# Side-chain replacements in a minibinder against a GIY-YIG domain protein

The target was a GIY-YIG catalytic domain-containing protein from Bacteroidota.

Target sequence: MNKSQVEEYLLKLENLLLFEAEKYNVELNRNWSKSFPNESAVYIFREDDEICYIGETGSLRGRMTDILNTKNHTLRRNLGNFYFSSHSEYEKPSSRKSFSESIEKLLNEKLINNLTISYILVNLGRKELEERLFYKIDPKYSLKGKRGQKVKLIIN

Starting binder sequence: EKELLELAKETIKLAEKNGKKSSKIPKSLYEKFKKAAKKMPKTEDYKNNPITALLRMLIKLNSPDNGKISDKEVDKEVEKEYGI

Folding the sequences together gives this model.
Amino acid sequence: MNKSQVEEYLLKLENLLLFEAEKYNVELNRNWSKSFPNESAVYIFREDDEICYIGETGSLRGRMTDILNTKNHTLRRNLGNFYFSSHSEYEKPSSRKSFSESIEKLLNEKLINNLTISYILVNLGRKELEERLFYKIDPKYSLKGKRGQKVKLIIN
Amino acid sequence: EKELLELAKETIKLAEKNGKKSSKIPKSLYEKFKKAAKKMPKTEDYKNNPITALLRMLIKLNSPDNGKISDKEVDKEVEKEYGI
Repeated sequence: MNKSQVEEYLLKLENLLLFEAEKYNVELNRNWSKSFPNESAVYIFREDDEICYIGETGSLRGRMTDILNTKNHTLRRNLGNFYFSSHSEYEKPSSRKSFSESIEKLLNEKLINNLTISYILVNLGRKELEERLFYKIDPKYSLKGKRGQKVKLIIN
Repeated sequence: EKELLELAKETIKLAEKNGKKSSKIPKSLYEKFKKAAKKMPKTEDYKNNPITALLRMLIKLNSPDNGKISDKEVDKEVEKEYGI
């Protein structure tokens, strides 16, 4: 049997993303977000060299623009909840509500100072790669229940 | 069938030919894949076939990104494409 050409393909993508892709600083400004390719991708954020968030997108530039606003990107909301839930101004964010201005400033500092981003440009299999990595790594700031738990034809 | 296997190899080869840019799978290749899948003999083994895994990927890729497609909907589309 082949371990299937699909499994080999996903393993190659995984190795490219985890071990060969360049690490970029987070700058959280419009010039930074526009510097990313307008292409489909799988991307990861690392905090202290540990993968803390995994995402996929049809437009990396669009998704990195989204991260500028807490309402538009789950990484911002989850990171802010993790670090600032005991802050006196804390109110739970959503797709319609950001944190307070002072928390947003602290959150921006965390993102800029603590995180790096790596990505690969990929179309076919990007959702499957994200799911594969999510279940292998269980990253701190990705929502665990969002993906479900079954990718039976491709896993293993 | 042999045709379906060759289409799958072509699809993977095209996807791997990206260097530093994402490779797009032509819609015409996807349509050829679907047509070939309809000709495939309908056996229980289709569920364990790498071709089915690739078909599932192609279905997801061609669904609207904003409209999340469930595994159940993907399963139905696979069965439709296999004529089951």

All structures and outcomes described here were model predictions, and none was tested by experiment.

## S22Y/D65E

The S22Y/D65E mutant was a poorer predicted binder than the starting design, which served as the first baseline. The binder's loop residue Ser22 had hydrogen-bonded to target Glu39 and rested against Leu121 and Val122, whereas its Asp65 had no stable contact. The mutant could not be placed confidently, possibly because tyrosine was too bulky for the serine site.

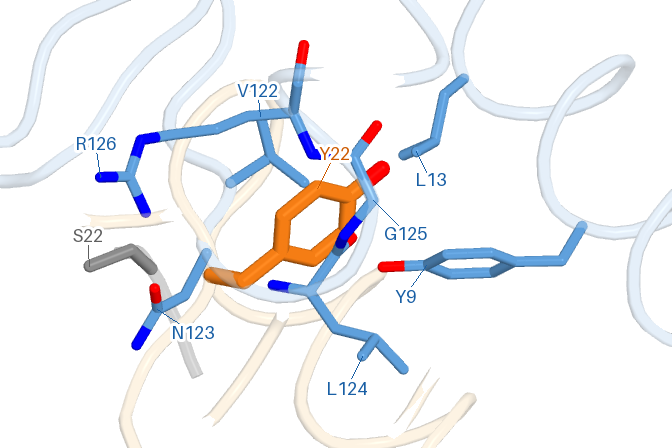
S22Y overlaid on the baseline pose near target Val122, Asn123 and Leu124, with the old side chain gray, the new one orange and target residues blue. Here and below, any dashes link polar atoms that lie close in one sampled model; only those that persist from model to model count as bonds in the text.

## I12L/S22T

Predicted binding was reduced by I12L/S22T. Ile12, in the binder's first helix, had lain against target Tyr9. Leucine preserved hydrophobicity there and threonine preserved the hydroxyl of binder Ser22, yet no reliable complex emerged, suggesting that exact shape mattered at one or both sites.

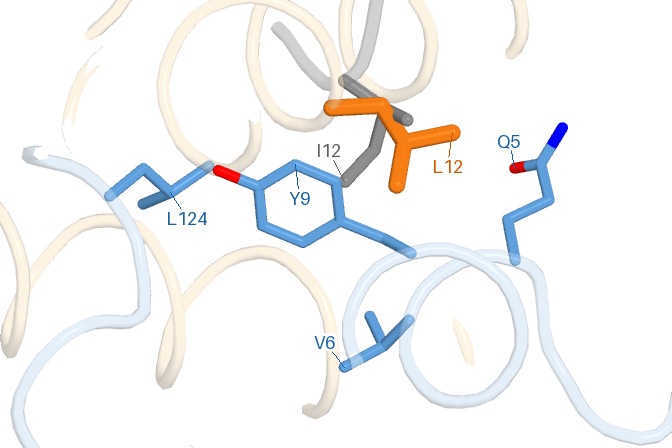
I12L superimposed on the baseline pose, with target Gln5, Val6, Tyr9 and Leu124.

## I25V/D71E

With I25V/D71E, predicted affinity decreased. The binder's loop residue Ile25 had only grazed target Leu124, and Asp71 in its fourth helix had no consistent partner. These sparse contacts did not explain why such conservative replacements left the binding mode uncertain.

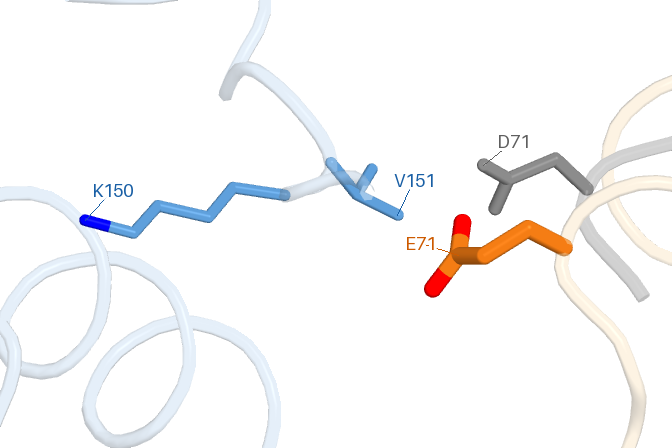
D71E shown with target Lys150 and Val151.

## L54F/M57L

The L54F/M57L mutant was predicted to bind more weakly. In the binder's third helix, Leu54 had contacted target Leu124, while Met57 reached target Val6, Leu10, Leu124, Gly125 and Glu128. The mutant had no well-defined placement. A branched leucine may have fitted this largely hydrophobic site less well than flexible methionine, or the phenyl ring may have crowded it.

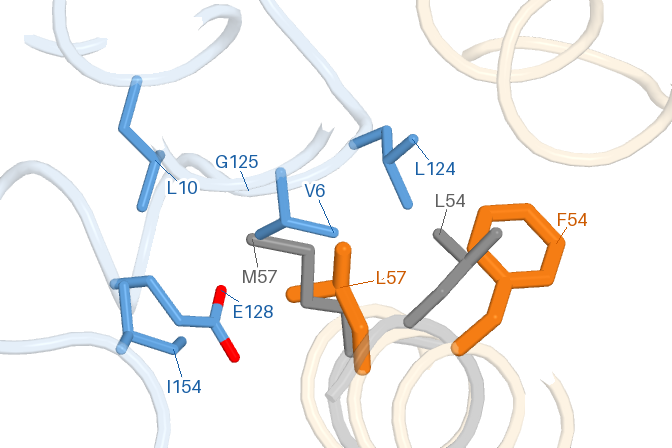
L54F/M57L overlaid on the baseline pose, with target Val6, Leu10, Leu124 and Glu128.

## K21R/K24M

By the model, K21R/K24M was less likely to bind. The binder's loop residues Lys21 and Lys24 had made only glancing contact with target Leu121 and Asn123, respectively. The replacements enlarged one cationic group and removed another, but the modelled complex was too uncertain to show which mattered.

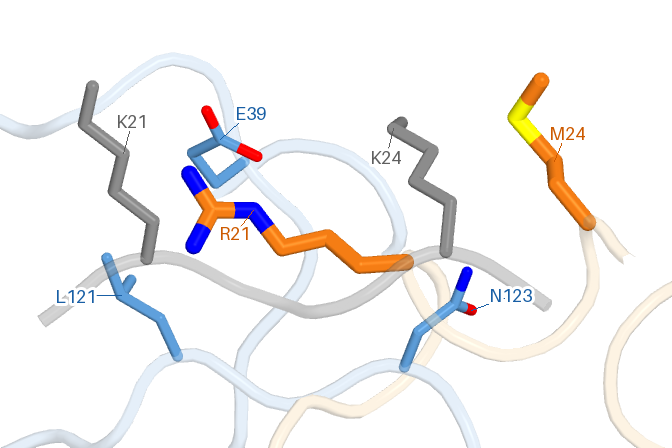
K21R/K24M laid over the baseline pose beside target Glu39, Leu121 and Asn123.

## I25Q/N48L

I25Q/N48L gave a poorer predicted binder. Both binder loop positions had been peripheral, with Ile25 brushing target Leu124 and Asn48 brushing target Leu153. No dependable arrangement was obtained. Ile25 may have supported its own loop, although neither replacement of it was examined alone.

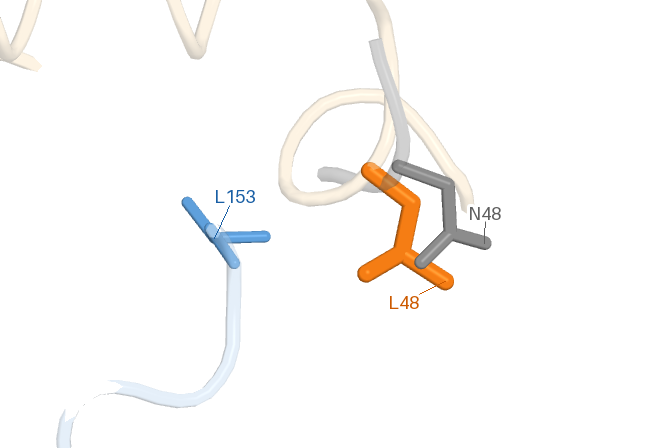
N48L superimposed on the baseline pose near target Leu153.

## L5E

Predicted binding was improved by L5E, which became the baseline. Leu5, in the binder's first helix, had no persistent target contact, and the glutamate only just reached target Gln5. Elsewhere, binder Ser22 gained packing against target Ser40 and Asn123. A charged side chain may have suited this marginal position better than a hydrophobic one, but its direct contact explained little.

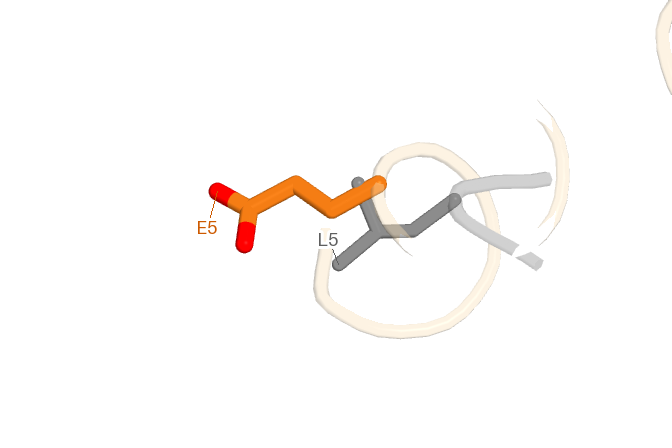
L5E, with no target residue near enough to be drawn.

## A15F/E16Q

Predicted affinity decreased sharply with A15F/E16Q. In the binder's first helix, Ala15 had sat against target Tyr9 and Leu124, while Glu16 contacted target Tyr9 and formed a salt bridge with Lys12. The mutant could not be positioned reliably. Phenylalanine probably overfilled a space suited to a methyl group, and neutral glutamine could not sustain a salt bridge; either could have contributed.

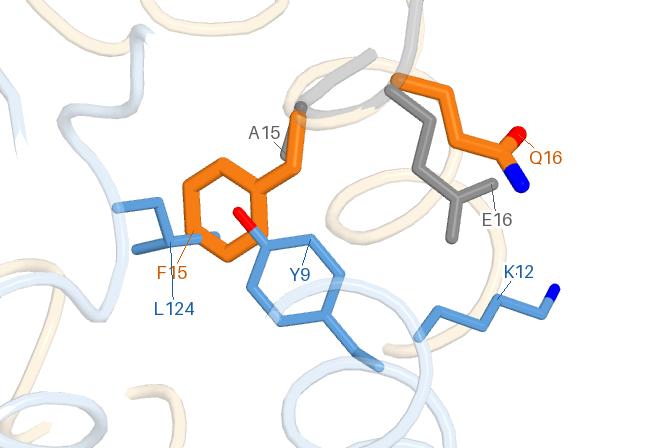
A15F/E16Q overlaid on the baseline pose, with target Tyr9, Lys12 and Leu124.

## I12M/K21V

The I12M/K21V mutant was much less likely to bind, by the model. In the baseline, binder Ile12 met target Tyr9 and binder Lys21 lay against target Glu39. The mutant's placement was unresolved. Plausible causes were the loss of isoleucine's compact branched shape and the removal of a positive charge beside an acidic residue.

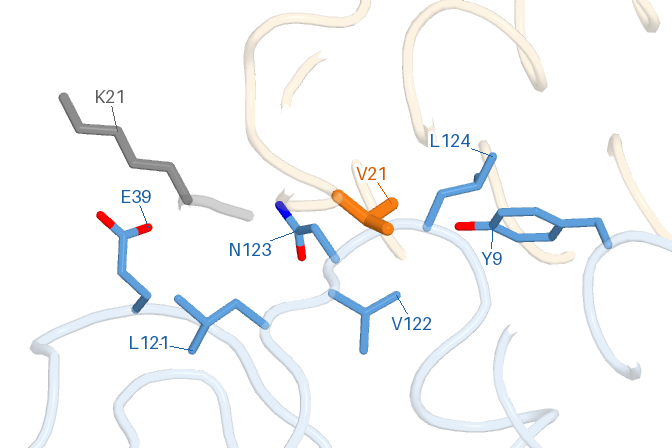
K21V laid over the baseline pose near target Glu39, Leu121, Val122 and Asn123.

## K9E/K60R

K9E/K60R was predicted to bind more tightly, and both replacements were carried forward. In the binder's third helix, Arg60 retained the lysine's salt bridge with target Glu128 and its packing against Lys127. In the first helix, Glu9 touched target Gln5 more lightly than Lys9 had, while binder Ile12 gained contact with that glutamine.

Binder Leu61 lost its packing against target Leu124, and the backbone of binder Gly67 lost a hydrogen bond to target Lys127. Arginine's broad guanidinium group may have paired better with the carboxylate, but these mixed changes singled out neither replacement.

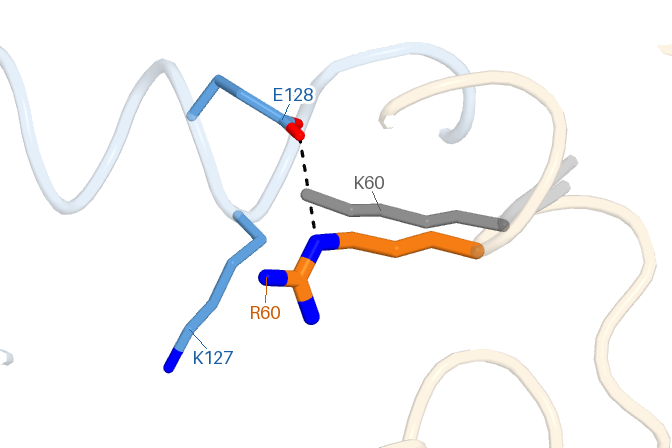
K60R beside target Lys127 and Glu128.

## I12N/K47Y

Predicted binding was greatly reduced by I12N/K47Y. Binder Ile12 had packed against target Gln5, Val6 and Tyr9, whereas the binder's loop residue Lys47 scarcely reached target Leu153. No convincing complex was modelled. Placing a polar amide against a mostly nonpolar patch was the likelier cause, though it was not isolated.

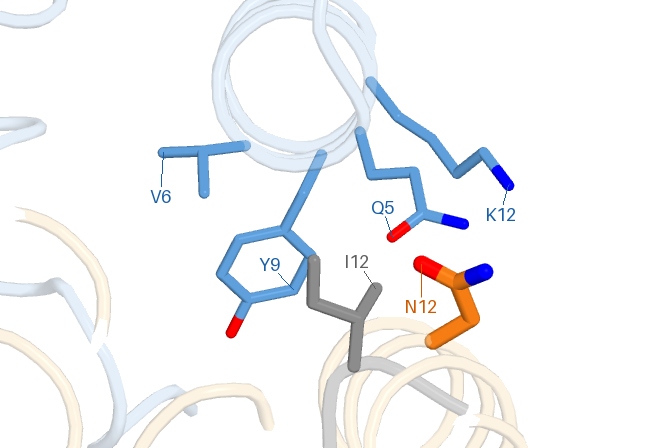
I12N superimposed on the baseline pose, with target Gln5, Val6, Tyr9 and Lys12.

## S22Y/R60N

S22Y/R60N was a far poorer predicted binder. Binder Ser22 had hydrogen-bonded to target Glu39 and the backbone of Ser40, and binder Arg60 had paired with target Glu128. With the new geometry uncertain, the causes could only be inferred: tyrosine may have displaced the loop, while asparagine lacked the length and charge for the salt bridge.

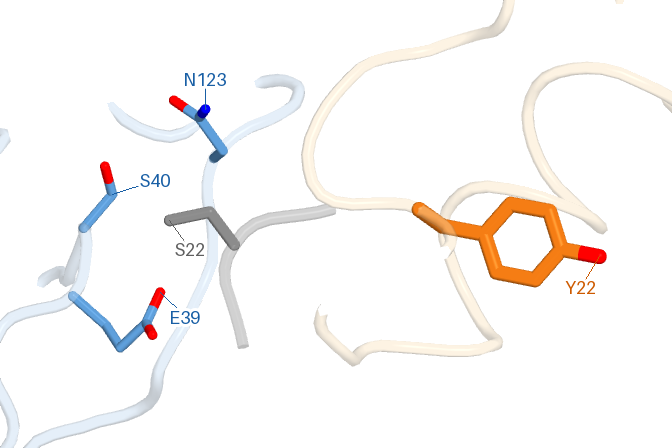
S22Y overlaid on the baseline pose near target Glu39, Ser40 and Asn123.

## S23K

The S23K mutant was predicted to bind more weakly. Serine and lysine alike only skimmed target Asn123 from this binder loop position, so the contacts offered no explanation.

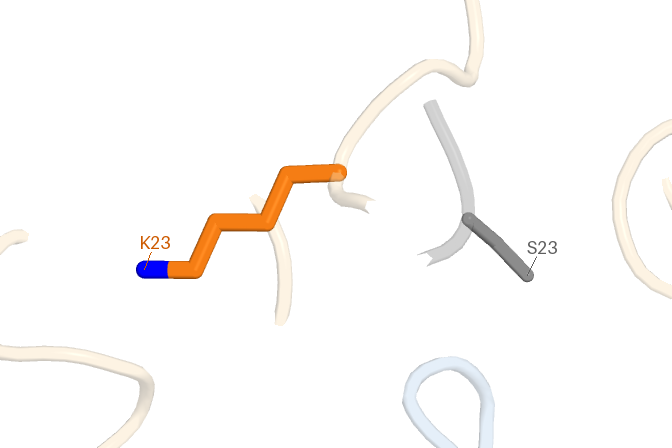
S23K with the baseline binder laid onto the mutant pose and no target residue within drawing range.

## A15F/N48L

With A15F/N48L, predicted affinity decreased steeply. Binder Ala15 had fitted against target Tyr9 and Leu124, and binder Asn48 had lightly touched target Leu153. The model settled on no clear binding mode. Both mutants containing Phe15 fared very poorly, consistent with crowding there, although each carried another replacement.

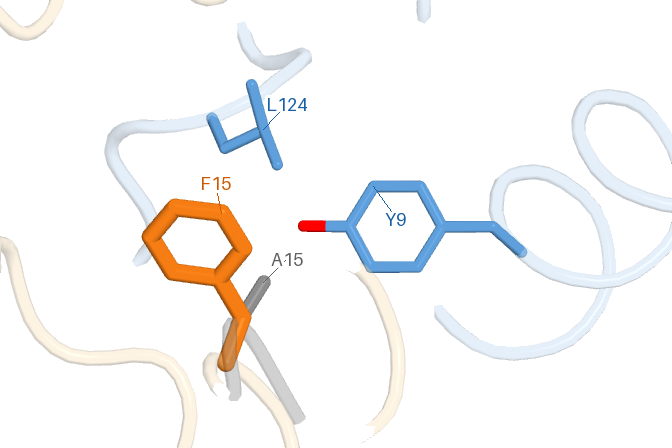
A15F shown with target Tyr9 and Leu124.

## A53L

Predicted affinity increased with A53L, and the replacement was retained. Ala53, in the binder's third helix, had hardly reached target Val6, Leu153 and Ile154, whereas leucine packed against Val6 and Leu153. Binder Leu54 also gained contact with target Val6, and binder Met57 with target Tyr9, although binder Ile12 lost its packing against target Gln5. The larger aliphatic side chain appeared to fill hydrophobic space that alanine had left open.

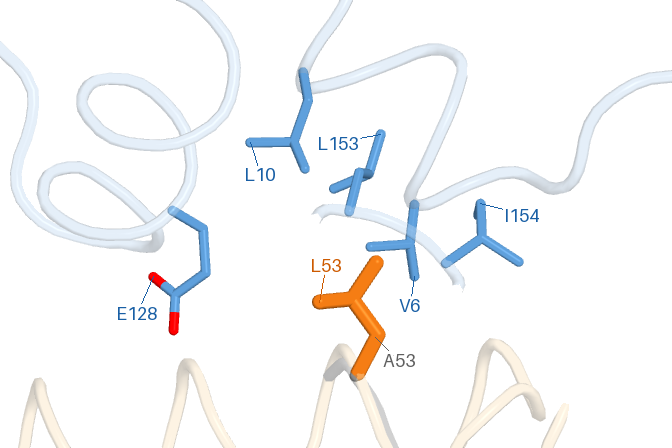
A53L among target Val6, Leu10, Glu128, Leu153 and Ile154.

## E5Q/L53P

E5Q/L53P was predicted to bind much more weakly. Binder Gln5 remained peripheral, grazing target Met1 and Gln5. Binder Pro53 kept contact with target Val6 but not Leu153, and the binder's Pro50 and Leu58 lost their packing against target Ser4 and Leu124, respectively. Proline lacks a backbone amide hydrogen and may have distorted the third helix, though the lost charge at binder position 5 could also have contributed.

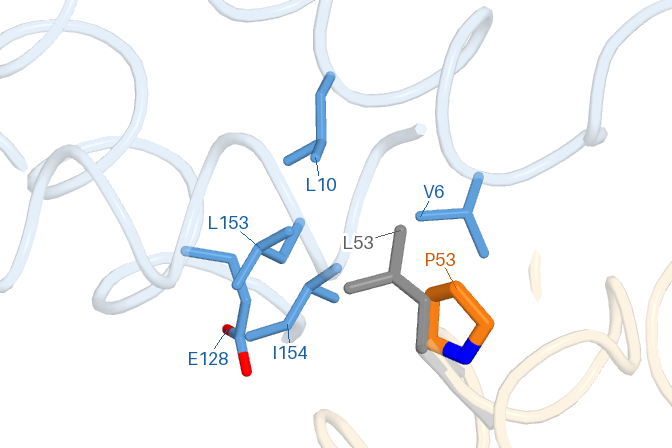
L53P shown with target Val6, Leu10, Leu153 and Ile154.

## T11I/K20G

The T11I/K20G mutant was a far better predicted binder and became the baseline. At position 11 of the binder's first helix, isoleucine touched target Leu124 as faintly as threonine had. In the binder loop, Lys20 had merely brushed target Leu121, but Gly20 formed backbone-to-backbone hydrogen bonds with target Ser40 and Leu121. The backbones of binder Gly19 and Lys21 also gained hydrogen bonds to target Asn123, and binder Ile12 regained contact with target Gln5.

Glycine tolerates backbone angles unfavorable to other residues, and it probably let the loop align with the target's main chain. A contribution from Ile11 could not be excluded.

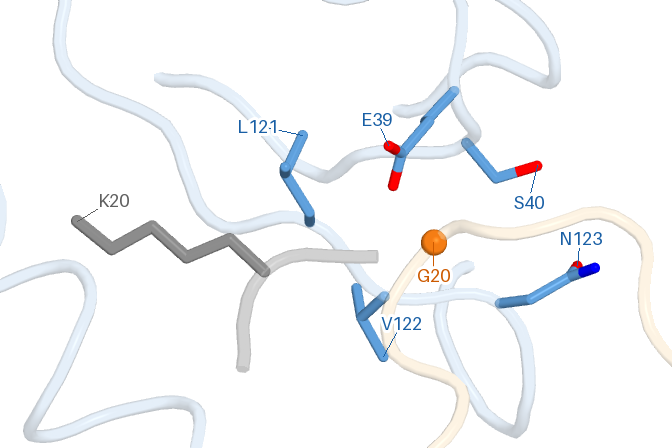
K20G with the baseline binder laid onto the mutant pose, near target Ser40, Leu121 and Asn123.

## L4G

Predicted binding was reduced by L4G. Neither residue at this position in the binder's first helix contacted the target consistently. Nevertheless, backbone hydrogen bonds from binder Glu5, Gly19 and Gly20 to target Gln5, Asn123 and Ser40, respectively, were lost, while Gly20 gained one to target Asn123. Glycine's flexibility may have loosened the helix and shifted the interface indirectly.

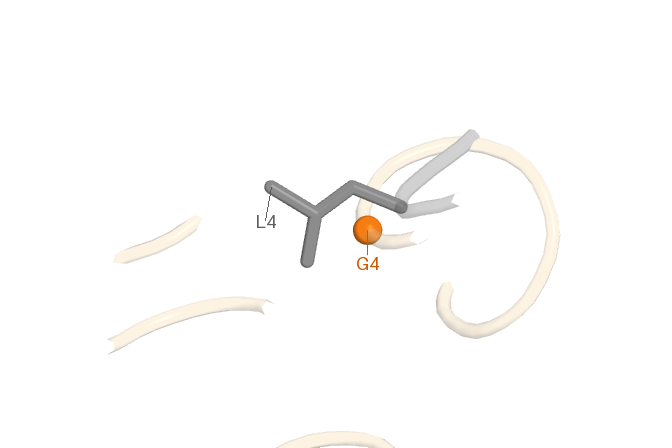
L4G with the baseline binder laid onto the mutant pose and no target residue close enough to show.

## The final design and the target's preferences

The best design overall carried L5E/K9E/T11I/K20G/A53L/K60R. It was a far better predicted binder than the starting design, and its interface was modelled with confidence.

Final binder sequence: EKELEELAEEIIKLAEKNGGKSSKIPKSLYEKFKKAAKKMPKTEDYKNNPITLLLRMLIRLNSPDNGKISDKEVDKEVEKEYGI

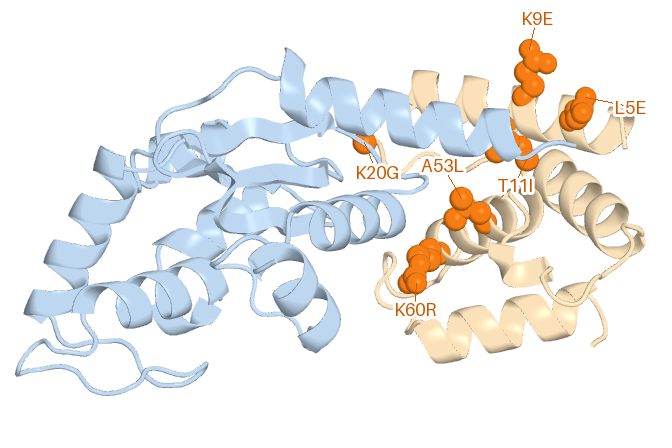
The final complex, with the target pale blue, the binder pale orange and side chains differing from the start shown as orange spheres.

The predictions favored a closely fitted hydrophobic surface over target Val6, Tyr9 and Leu124. The binder's first helix supplied branched Ile12 and small Ala15. Its third helix supplied flexible Met57 and leucines at positions 53, 54, 58 and 61, with leucine preferred to alanine at 53.

Around this core, the favored designs paired an acidic binder residue at 16 with target Lys12, and a long basic residue at 60 with target Glu128. Glutamate was preferred to leucine at binder position 5, whereas Glu9 and Arg60 were favored only as a pair, as were Ile11 and Gly20. In the best design, binder residues 19 to 21 used their backbone to hydrogen-bond with target Ser40, Leu121 and Asn123, an arrangement that appeared to suit glycine at 20.

The predictions disfavored glycine at binder position 4 and lysine at 23. On the less certain evidence of paired replacements, they also argued against bulky aromatics at 15 or 22, proline at 53, replacing Ile12 or Met57, and removing either salt bridge.